# Fitting a minibinder to an HTH hxlR-type domain-containing protein

How does a small protein grip helices that mix oily and charged side chains? This site on an HTH hxlR-type domain-containing protein presents leucines, isoleucine and small alanines alongside acids, histidines and arginines. A binder must cover the nonpolar surface without stranding charges away from water.

The target sequence: MTTEQSARPALRLPPLHPDGEGAASCSTDNPASRVIREILSRVGDKWSLLVIGLLHDGPLRFTEIQRRVDGISHRMLTQTLRSLQRDGLVSRTSYAEIPPRVEYAVTPLGRSLSEPAIALAAWAAEHHRTILDARAEFDGDEA

The starting minibinder, 78 residues long: LERTEEEKYLALLGLVPQALLGQPSEAVNAMTEPPKSEEERRRLVREAREYLARMRRRYGGFFDAMAEYVRRALARRR

This is the structural model for those sequences.
Amino acid sequence: MTTEQSARPALRLPPLHPDGEGAASCSTDNPASRVIREILSRVGDKWSLLVIGLLHDGPLRFTEIQRRVDGISHRMLTQTLRSLQRDGLVSRTSYAEIPPRVEYAVTPLGRSLSEPAIALAAWAAEHHRTILDARAEFDGDEA
Amino acid sequence: LERTEEEKYLALLGLVPQALLGQPSEAVNAMTEPPKSEEERRRLVREAREYLARMRRRYGGFFDAMAEYVRRALARRR
Repeated sequence: MTTEQSARPALRLPPLHPDGEGAASCSTDNPASRVIREILSRVGDKWSLLVIGLLHDGPLRFTEIQRRVDGISHRMLTQTLRSLQRDGLVSRTSYAEIPPRVEYAVTPLGRSLSEPAIALAAWAAEHHRTILDARAEFDGDEA
Repeated sequence: LERTEEEKYLALLGLVPQALLGQPSEAVNAMTEPPKSEEERRRLVREAREYLARMRRRYGGFFDAMAEYVRRALARRR
């Protein structure tokens, strides 16, 4: 006689929040999809690939990175390194010295990002004339 | 004038670090079009080579990965 107790989702028919439940989260907003979108954004980020590239040949301290990246502010480099560390693309190591020595290094995962990023840039460079021509035609037709 | 294979290689390779690393080169930009004279061709090739040498010194293995990728991509076009 015991009927299972399932809350009626019907009380959610007019959801008050745009992040409705279930199907949308399962199919379009899942962790893997978010990671894919976020990594694609990382590839387009001005500072992230520069930093990864500088670390390709070995670890560097914060000030060494900042000196080699033209135009990056202390705040921007801090934010960039934190983001890269959060994604597992860069590691930070603190050595017990006086004062402590801190170094940043590219991880194997971060190093593996270089080839896809280069491939995308090379594709764009290869096809830039075609893209420019298409833009000009579109813009002329809009006039 | 028609671009040589070297000019096509230098232009493609130069555009990649310019885009990914934000390191501009007037010579690389000019090499996306055919040169107007043999003198201009020689100047642009020299300047693009100097630019690429600077990029190699500054970015080391990352630059080498770019160059290898571009070399393979151009070989596939044949």

Every gain, loss and tie described here, like every structure, is computed rather than measured. Each step mutates the working design, meaning the best binder so far, and only improvements are carried forward.

## Step 1: leucine 12 to tyrosine

What does tyrosine do in place of Leu12, in the binder's first helix?

Predicted binding is about the same. Tyrosine keeps leucine's contacts with target Ala125 and Glu126, and adds packing and a hydrogen bond to the backbone of Ala122, without evident benefit.

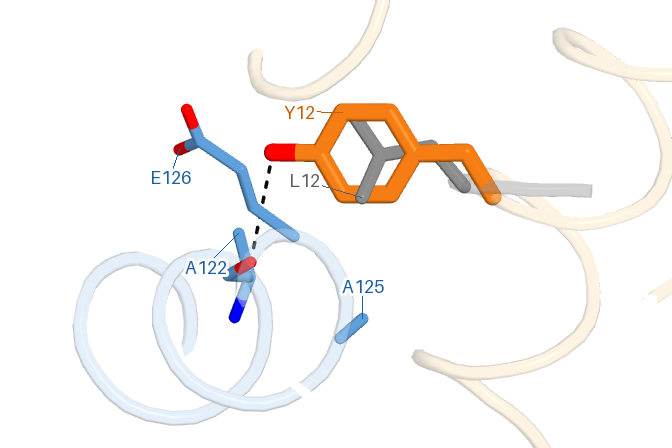
Leucine 12 (gray) to tyrosine (orange), with target Ala122, Ala125 and Glu126 (blue). Dashes in these pictures mark polar contacts in a single prediction; some don't hold up in repeat predictions, and the text doesn't count them.

## Step 2: leucine 20 to glutamine, methionine 66 to tryptophan

How do a polar Gln20 and a bulky Trp66 fare together?

The calculation strongly disfavors them and finds no reliable placement for the binder. Both original residues touch target Ile118, and Leu20 also covers Ala121. Polarity, bulk or both may disrupt this nonpolar patch.

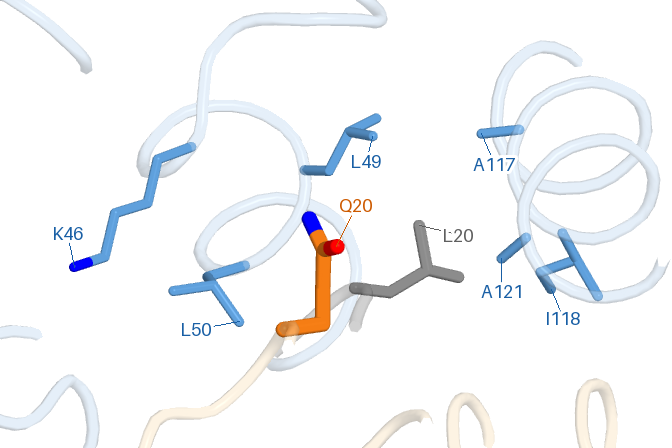
Leucine 20 to glutamine, with target Leu49, Ile118 and Ala121.

## Step 3: phenylalanine 62 to leucine

What happens when leucine replaces Phe62 in the fourth helix?

The variant is predicted to bind more weakly, and its position becomes uncertain. Phenylalanine lies against target Gly53, His56 and Ile118. A flat ring probably fills the space over the glycine better than a branched side chain.

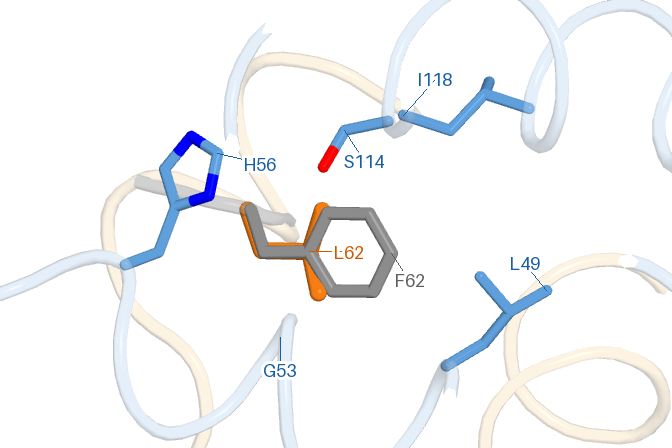
Phenylalanine 62 to leucine, with target Gly53, His56 and Ile118.

## Step 4: valine 16 to isoleucine, tyrosine 59 to phenylalanine

What comes of adding a carbon at position 16 and removing the hydroxyl at loop position 59?

The pair is expected to help, and both mutations are kept. Ile16 still covers target Ala121 and Ala122, while Phe59 retains Leu50 and Leu54 and adds Gly53. The binder's Leu20 and Leu21 also reach target Leu49. Closer nonpolar packing is a plausible cause, though neither mutation is tested alone here.

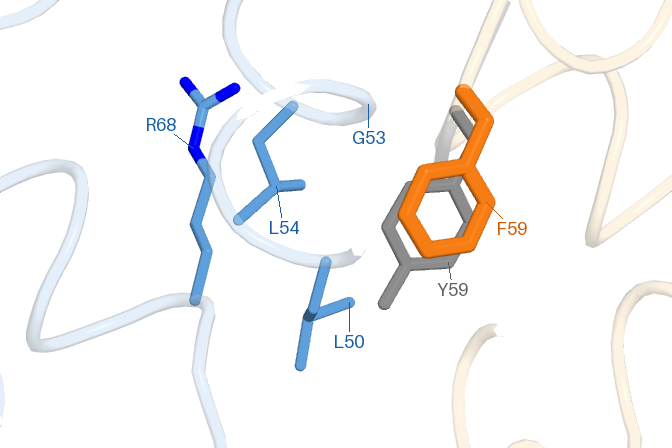
Tyrosine 59 to phenylalanine, with target Leu50, Gly53 and Leu54.

## Step 5: leucine 12 to tryptophan, phenylalanine 62 to tyrosine

Do the larger Trp12 and Tyr62 make a difference?

The calculation sees little. Trp12 keeps target Ala125 and Glu126 and hydrogen-bonds to the backbone of Ala122. Tyr62 has the same partners as phenylalanine, suggesting that either ring fits.

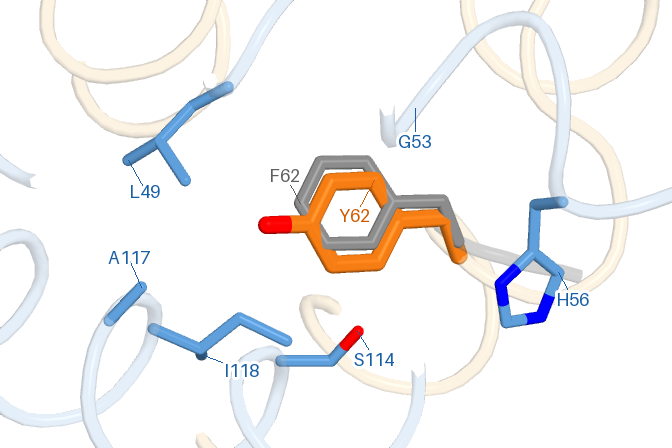
Phenylalanine 62 to tyrosine, with target Gly53, His56, Ser114 and Ile118.

## Step 6: methionine 66 to tyrosine

What if tyrosine alone replaces Met66 in the fourth helix?

It is predicted to impair binding severely, leaving no trustworthy model of the complex. Flexible methionine rests on target Ile118, where a rigid ring may lack room. That would also fit the earlier tryptophan variant.

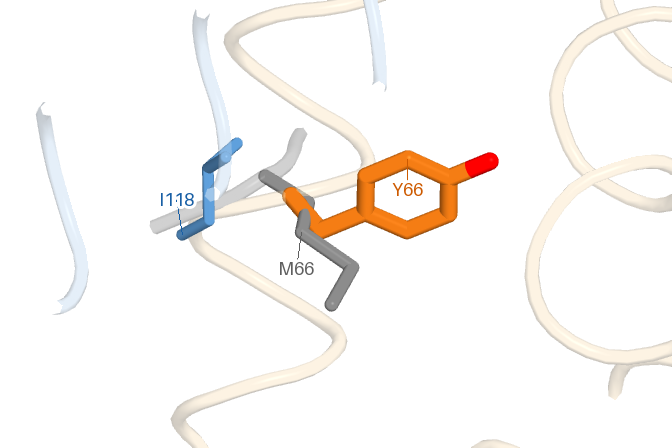
Methionine 66 to tyrosine, with target Ile118.

## Step 7: tyrosine 69 to histidine

How does histidine compare with Tyr69, one turn farther along?

It is computed to be favorable and joins the working design. The smaller ring touches target Ile118, Ala119 and Ala122 just as tyrosine does, while binder Thr32 loses target His128. These contacts do not explain the gain.

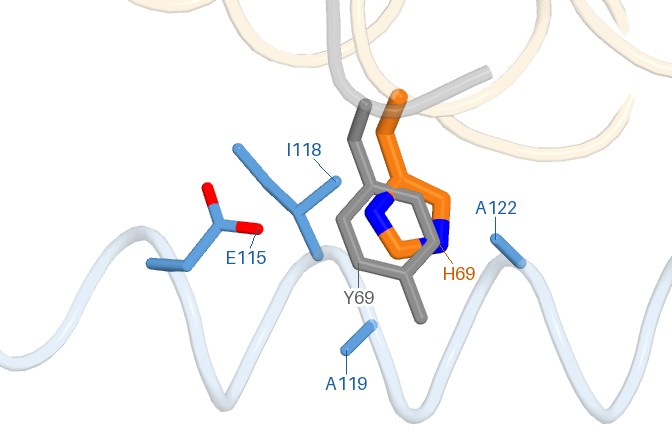
Tyrosine 69 to histidine, with target Ile118, Ala119 and Ala122.

## Step 8: glycine 61 to asparagine

What does asparagine bring to position 61, near the start of the fourth helix?

The computed effect is neutral. Glycine already hydrogen-bonds to target Asp57 through its backbone, and asparagine adds a side-chain bond and packing. The new bond may only replace one made with water.

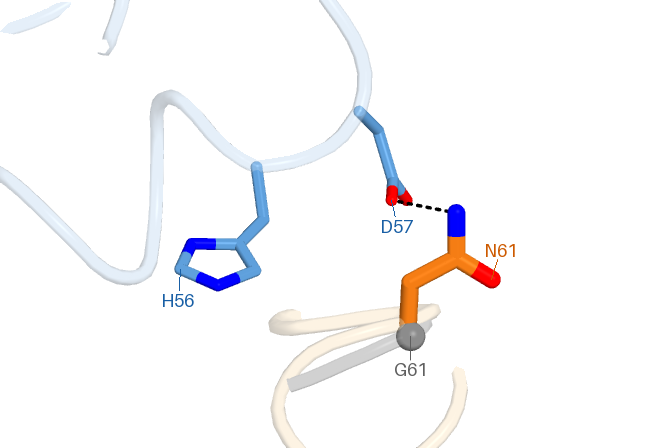
Glycine 61 to asparagine, with target His56 and Asp57.

## Step 9: alanine 73 to arginine

What follows when Ala73, late in the fourth helix, becomes arginine?

The design is predicted to bind more tightly, so Arg73 stays. Alanine has no consistent partner, whereas arginine lies along target Ala122, Trp123 and Glu126 and forms a salt bridge with that glutamate. Its length and charge probably both contribute. Binder Thr32 regains target His128, and binder His69 lets go of Ala122.

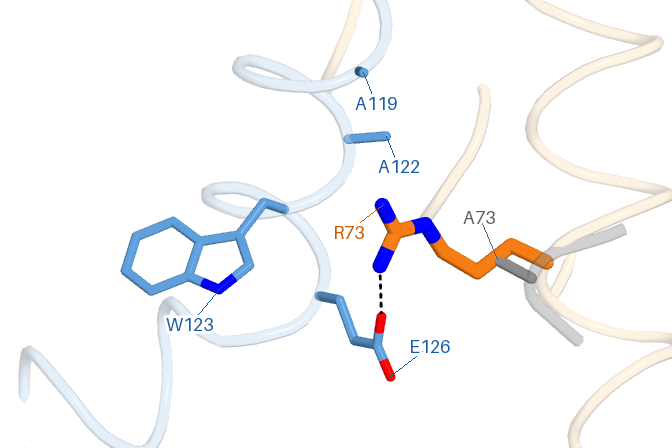
Alanine 73 to arginine, with target Ala122, Trp123 and Glu126.

## Step 10: histidine 69 to tyrosine, arginine 73 to glutamate

What if Tyr69 returns while the charge at position 73 is reversed?

This is expected to hurt. Tyr69 recovers target Ala122, but Glu73 holds none of arginine's contacts and may be repelled by target Glu126. Both mutations remove earlier gains, so either could contribute.

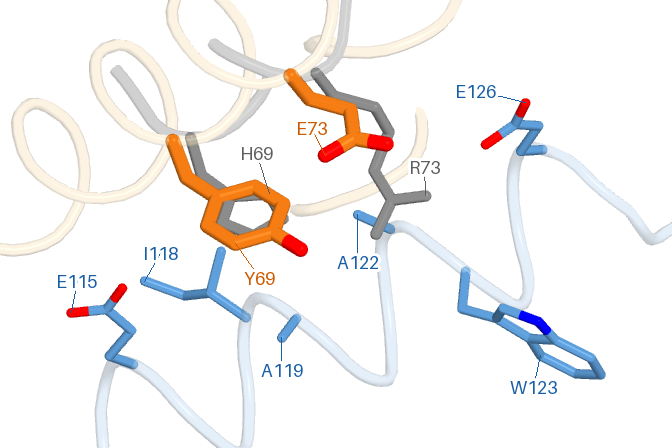
Histidine 69 to tyrosine and arginine 73 to glutamate, with target Ile118, Ala122 and Glu126.

## Step 11: leucine 21 to lysine, arginine 73 to proline

How does the binder respond to Lys21 with Pro73?

The combination is computed to be highly unfavorable, with no dependable docking. It removes the leucine on target Leu50 and the arginine paired with target Glu126. Lysine brings charge to an oily contact and proline may distort the helix, but their shares cannot be separated.

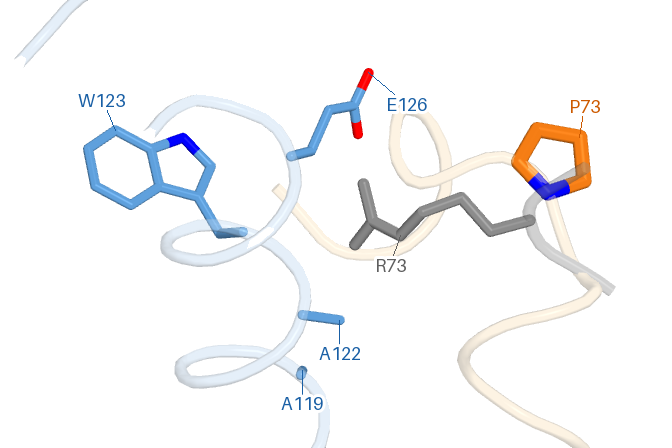
Arginine 73 to proline, with target Ala122, Trp123 and Glu126.

## Step 12: leucine 12 to glutamate

What does glutamate do at position 12?

Predicted binding is far weaker, and the binder's placement is unresolved. Leucine sits on target Ala125 and Glu126, so an acid here probably sacrifices nonpolar packing while facing a like charge.

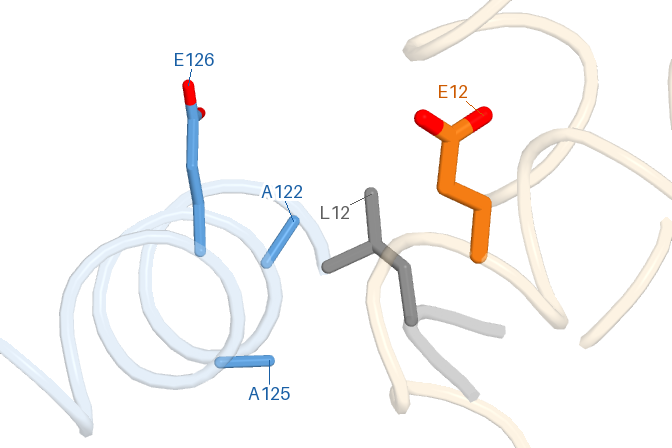
Leucine 12 to glutamate, overlaid on the earlier design's pose, with target Ala125 and Glu126.

## Step 13: leucine 12 to tyrosine, leucine 21 to glycine

What happens when Tyr12 is paired with Gly21?

The calculation disfavors the pair. Tyr12 adds target His128 to leucine's contacts, but Gly21 only grazes target Lys46 and Leu50, and binder Leu20 loses target Ala121. Since Tyr12 alone is neutral in an earlier design, glycine is the likelier cause.

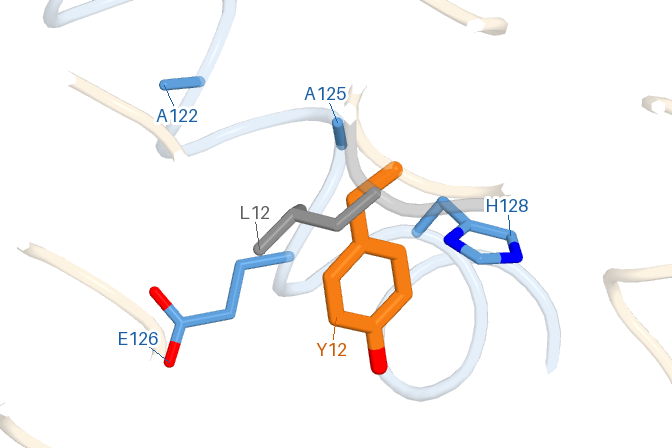
Leucine 12 to tyrosine, with target Ala125, Glu126 and His128.

## Step 14: alanine 65 to leucine

Does enlarging Ala65 to leucine in the fourth helix matter?

It is expected neither to help nor to hurt. Alanine just brushes target Ile118, while leucine settles against both Ile118 and His56. The contacts leave the tie unexplained.

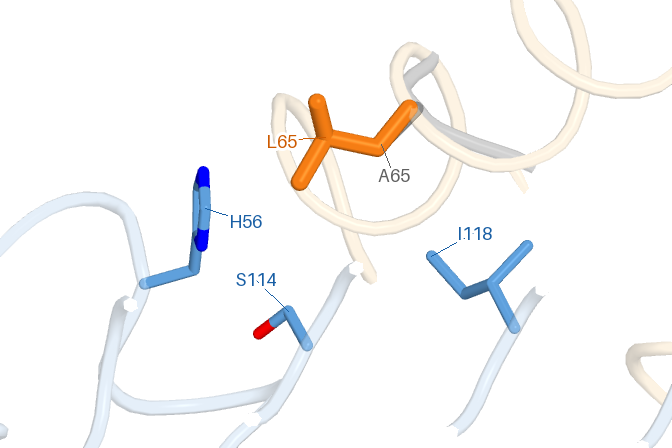
Alanine 65 to leucine, with target His56 and Ile118.

## Step 15: leucine 20 to valine, leucine 21 to valine

What if both neighboring leucines in the first helix shorten to valine?

Computed binding hardly moves. Val20 trades target Ile118 and Ala121 for Leu50, which Val21 gives up, and binder Gln23 gains a hydrogen bond to target Asp70. This rearrangement may offset the lost packing.

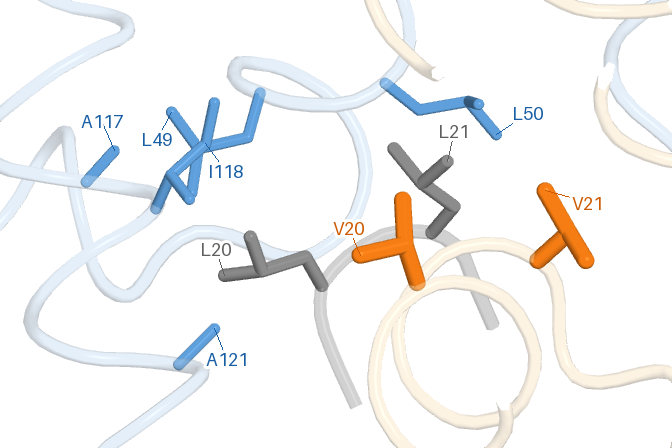
Leucines 20 and 21 to valine, with target Leu50, Ile118 and Ala121.

## Step 16: leucine 20 to arginine, arginine 77 to lysine

How do Arg20 and Lys77 perform?

They are predicted to impair binding greatly, and no convincing complex emerges. Arg77 only skims target Glu126 in the working design, and lysine preserves its charge. Suspicion therefore falls on Arg20, which puts a charge where leucine covers target Ile118 and Ala121.

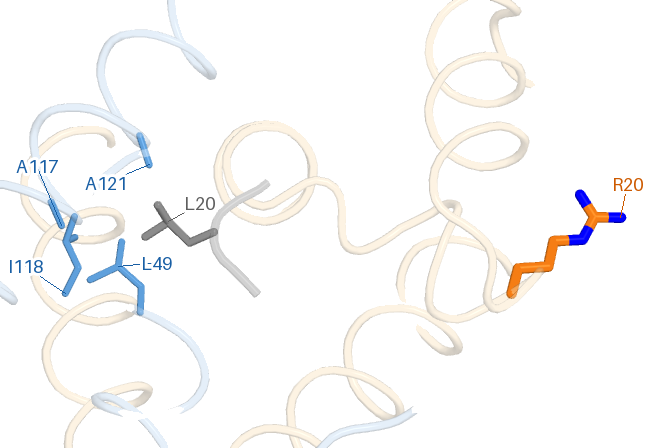
Leucine 20 to arginine, overlaid on the earlier design's pose, with target Ile118 and Ala121.

## Step 17: isoleucine 16 to valine, arginine 72 to aspartate

What results from restoring Val16 and placing aspartate at position 72?

The calculation gives roughly a tie. Valine covers target Ala121 and Ala122 as isoleucine does. Arg72 has only a marginal contact with target Glu115 by now, so Asp72 may have little to lose.

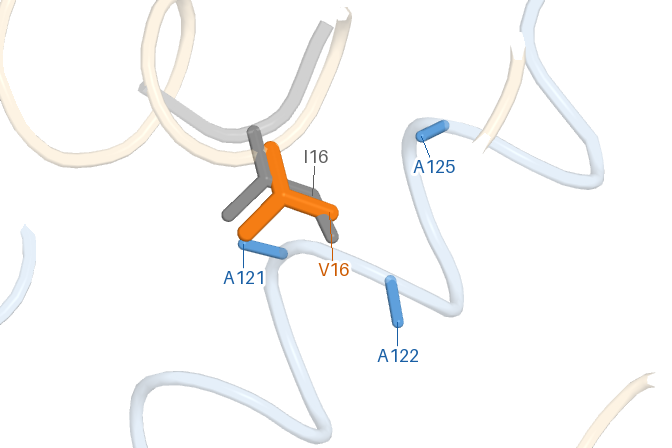
Isoleucine 16 to valine, with target Ala121 and Ala122.

## Step 18: glycine 60 to lysine, glycine 61 to arginine

What if lysine and arginine replace the glycines that open the fourth helix?

Together they are predicted to improve binding, and both enter the working design. Position 60 goes from a glancing contact to a backbone hydrogen bond with target Asp57. Arg61 keeps its own backbone bond and leans on target His56 and Asp57, despite the like charge of target Arg111 nearby. A steadier helix or attraction to Asp57 could be responsible.

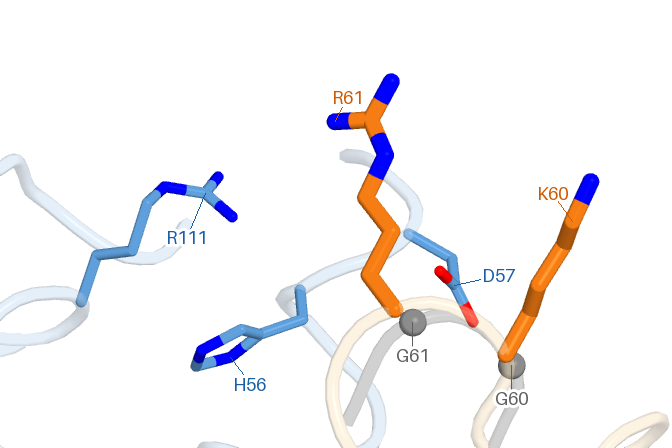
Glycine 60 to lysine and glycine 61 to arginine, with target His56, Asp57 and Arg111.

## Step 19: threonine 32 to aspartate, arginine 73 to alanine

How does Asp32, in the second helix, fare alongside a return to Ala73?

The pair is computed to be unfavorable. Asp32 exchanges threonine's packing and backbone bond for a hydrogen bond to target His128 and a salt bridge with Arg129. Ala73 loses target Ala122 and Trp123 and scarcely reaches Glu126, which probably outweighs anything aspartate adds.

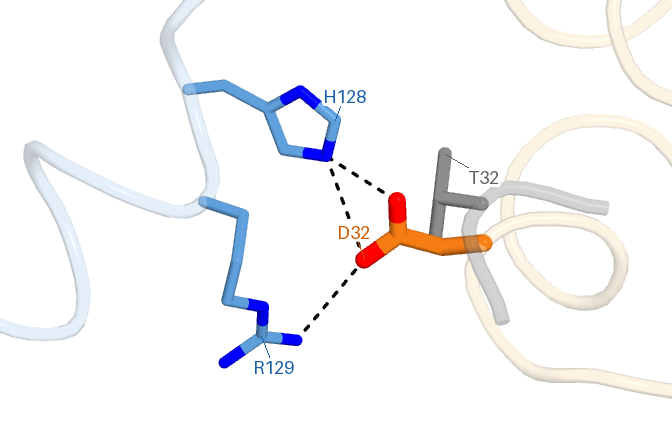
Threonine 32 to aspartate, with target His128 and Arg129.

## The resulting design

The best design comes from step 18 and is predicted to bind far more tightly than the start. It carries valine 16 to isoleucine, tyrosine 59 to phenylalanine, glycine 60 to lysine, glycine 61 to arginine, tyrosine 69 to histidine and alanine 73 to arginine.

Its sequence: LERTEEEKYLALLGLIPQALLGQPSEAVNAMTEPPKSEEERRRLVREAREYLARMRRRFKRFFDAMAEHVRRRLARRR

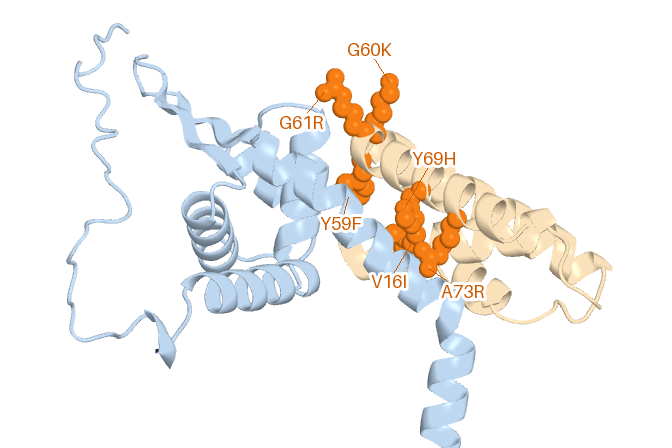
The final complex, with the target pale blue, the binder pale orange and the mutated side chains as orange spheres.

## What does this target want from a binder?

The predictions favor a nonpolar core. Binder Leu12, Leu15 and Ile16 cover the target's Ala121, Ala122 and Ala125. Binder Leu21 and Phe59 meet target Leu50, while binder Leu20, Phe62, Met66 and His69 surround target Ile118. Position 62 prefers an aromatic ring, 66 methionine over tyrosine, and 69 histidine over tyrosine. Position 12 accepts large rings, and 20 and 21 together tolerate valine.

Around that core, the predictions favor arginine at 73, reaching target Trp123 and Glu126, and the Lys60 and Arg61 pair beside target Asp57. They argue against an acid at 12 and, less certainly because the mutations come in pairs, against polar or charged residues at 20, lysine or glycine at 21, and proline or glutamate at 73. Extra contacts alone, as at positions 12 and 65, do not ensure tighter predicted binding.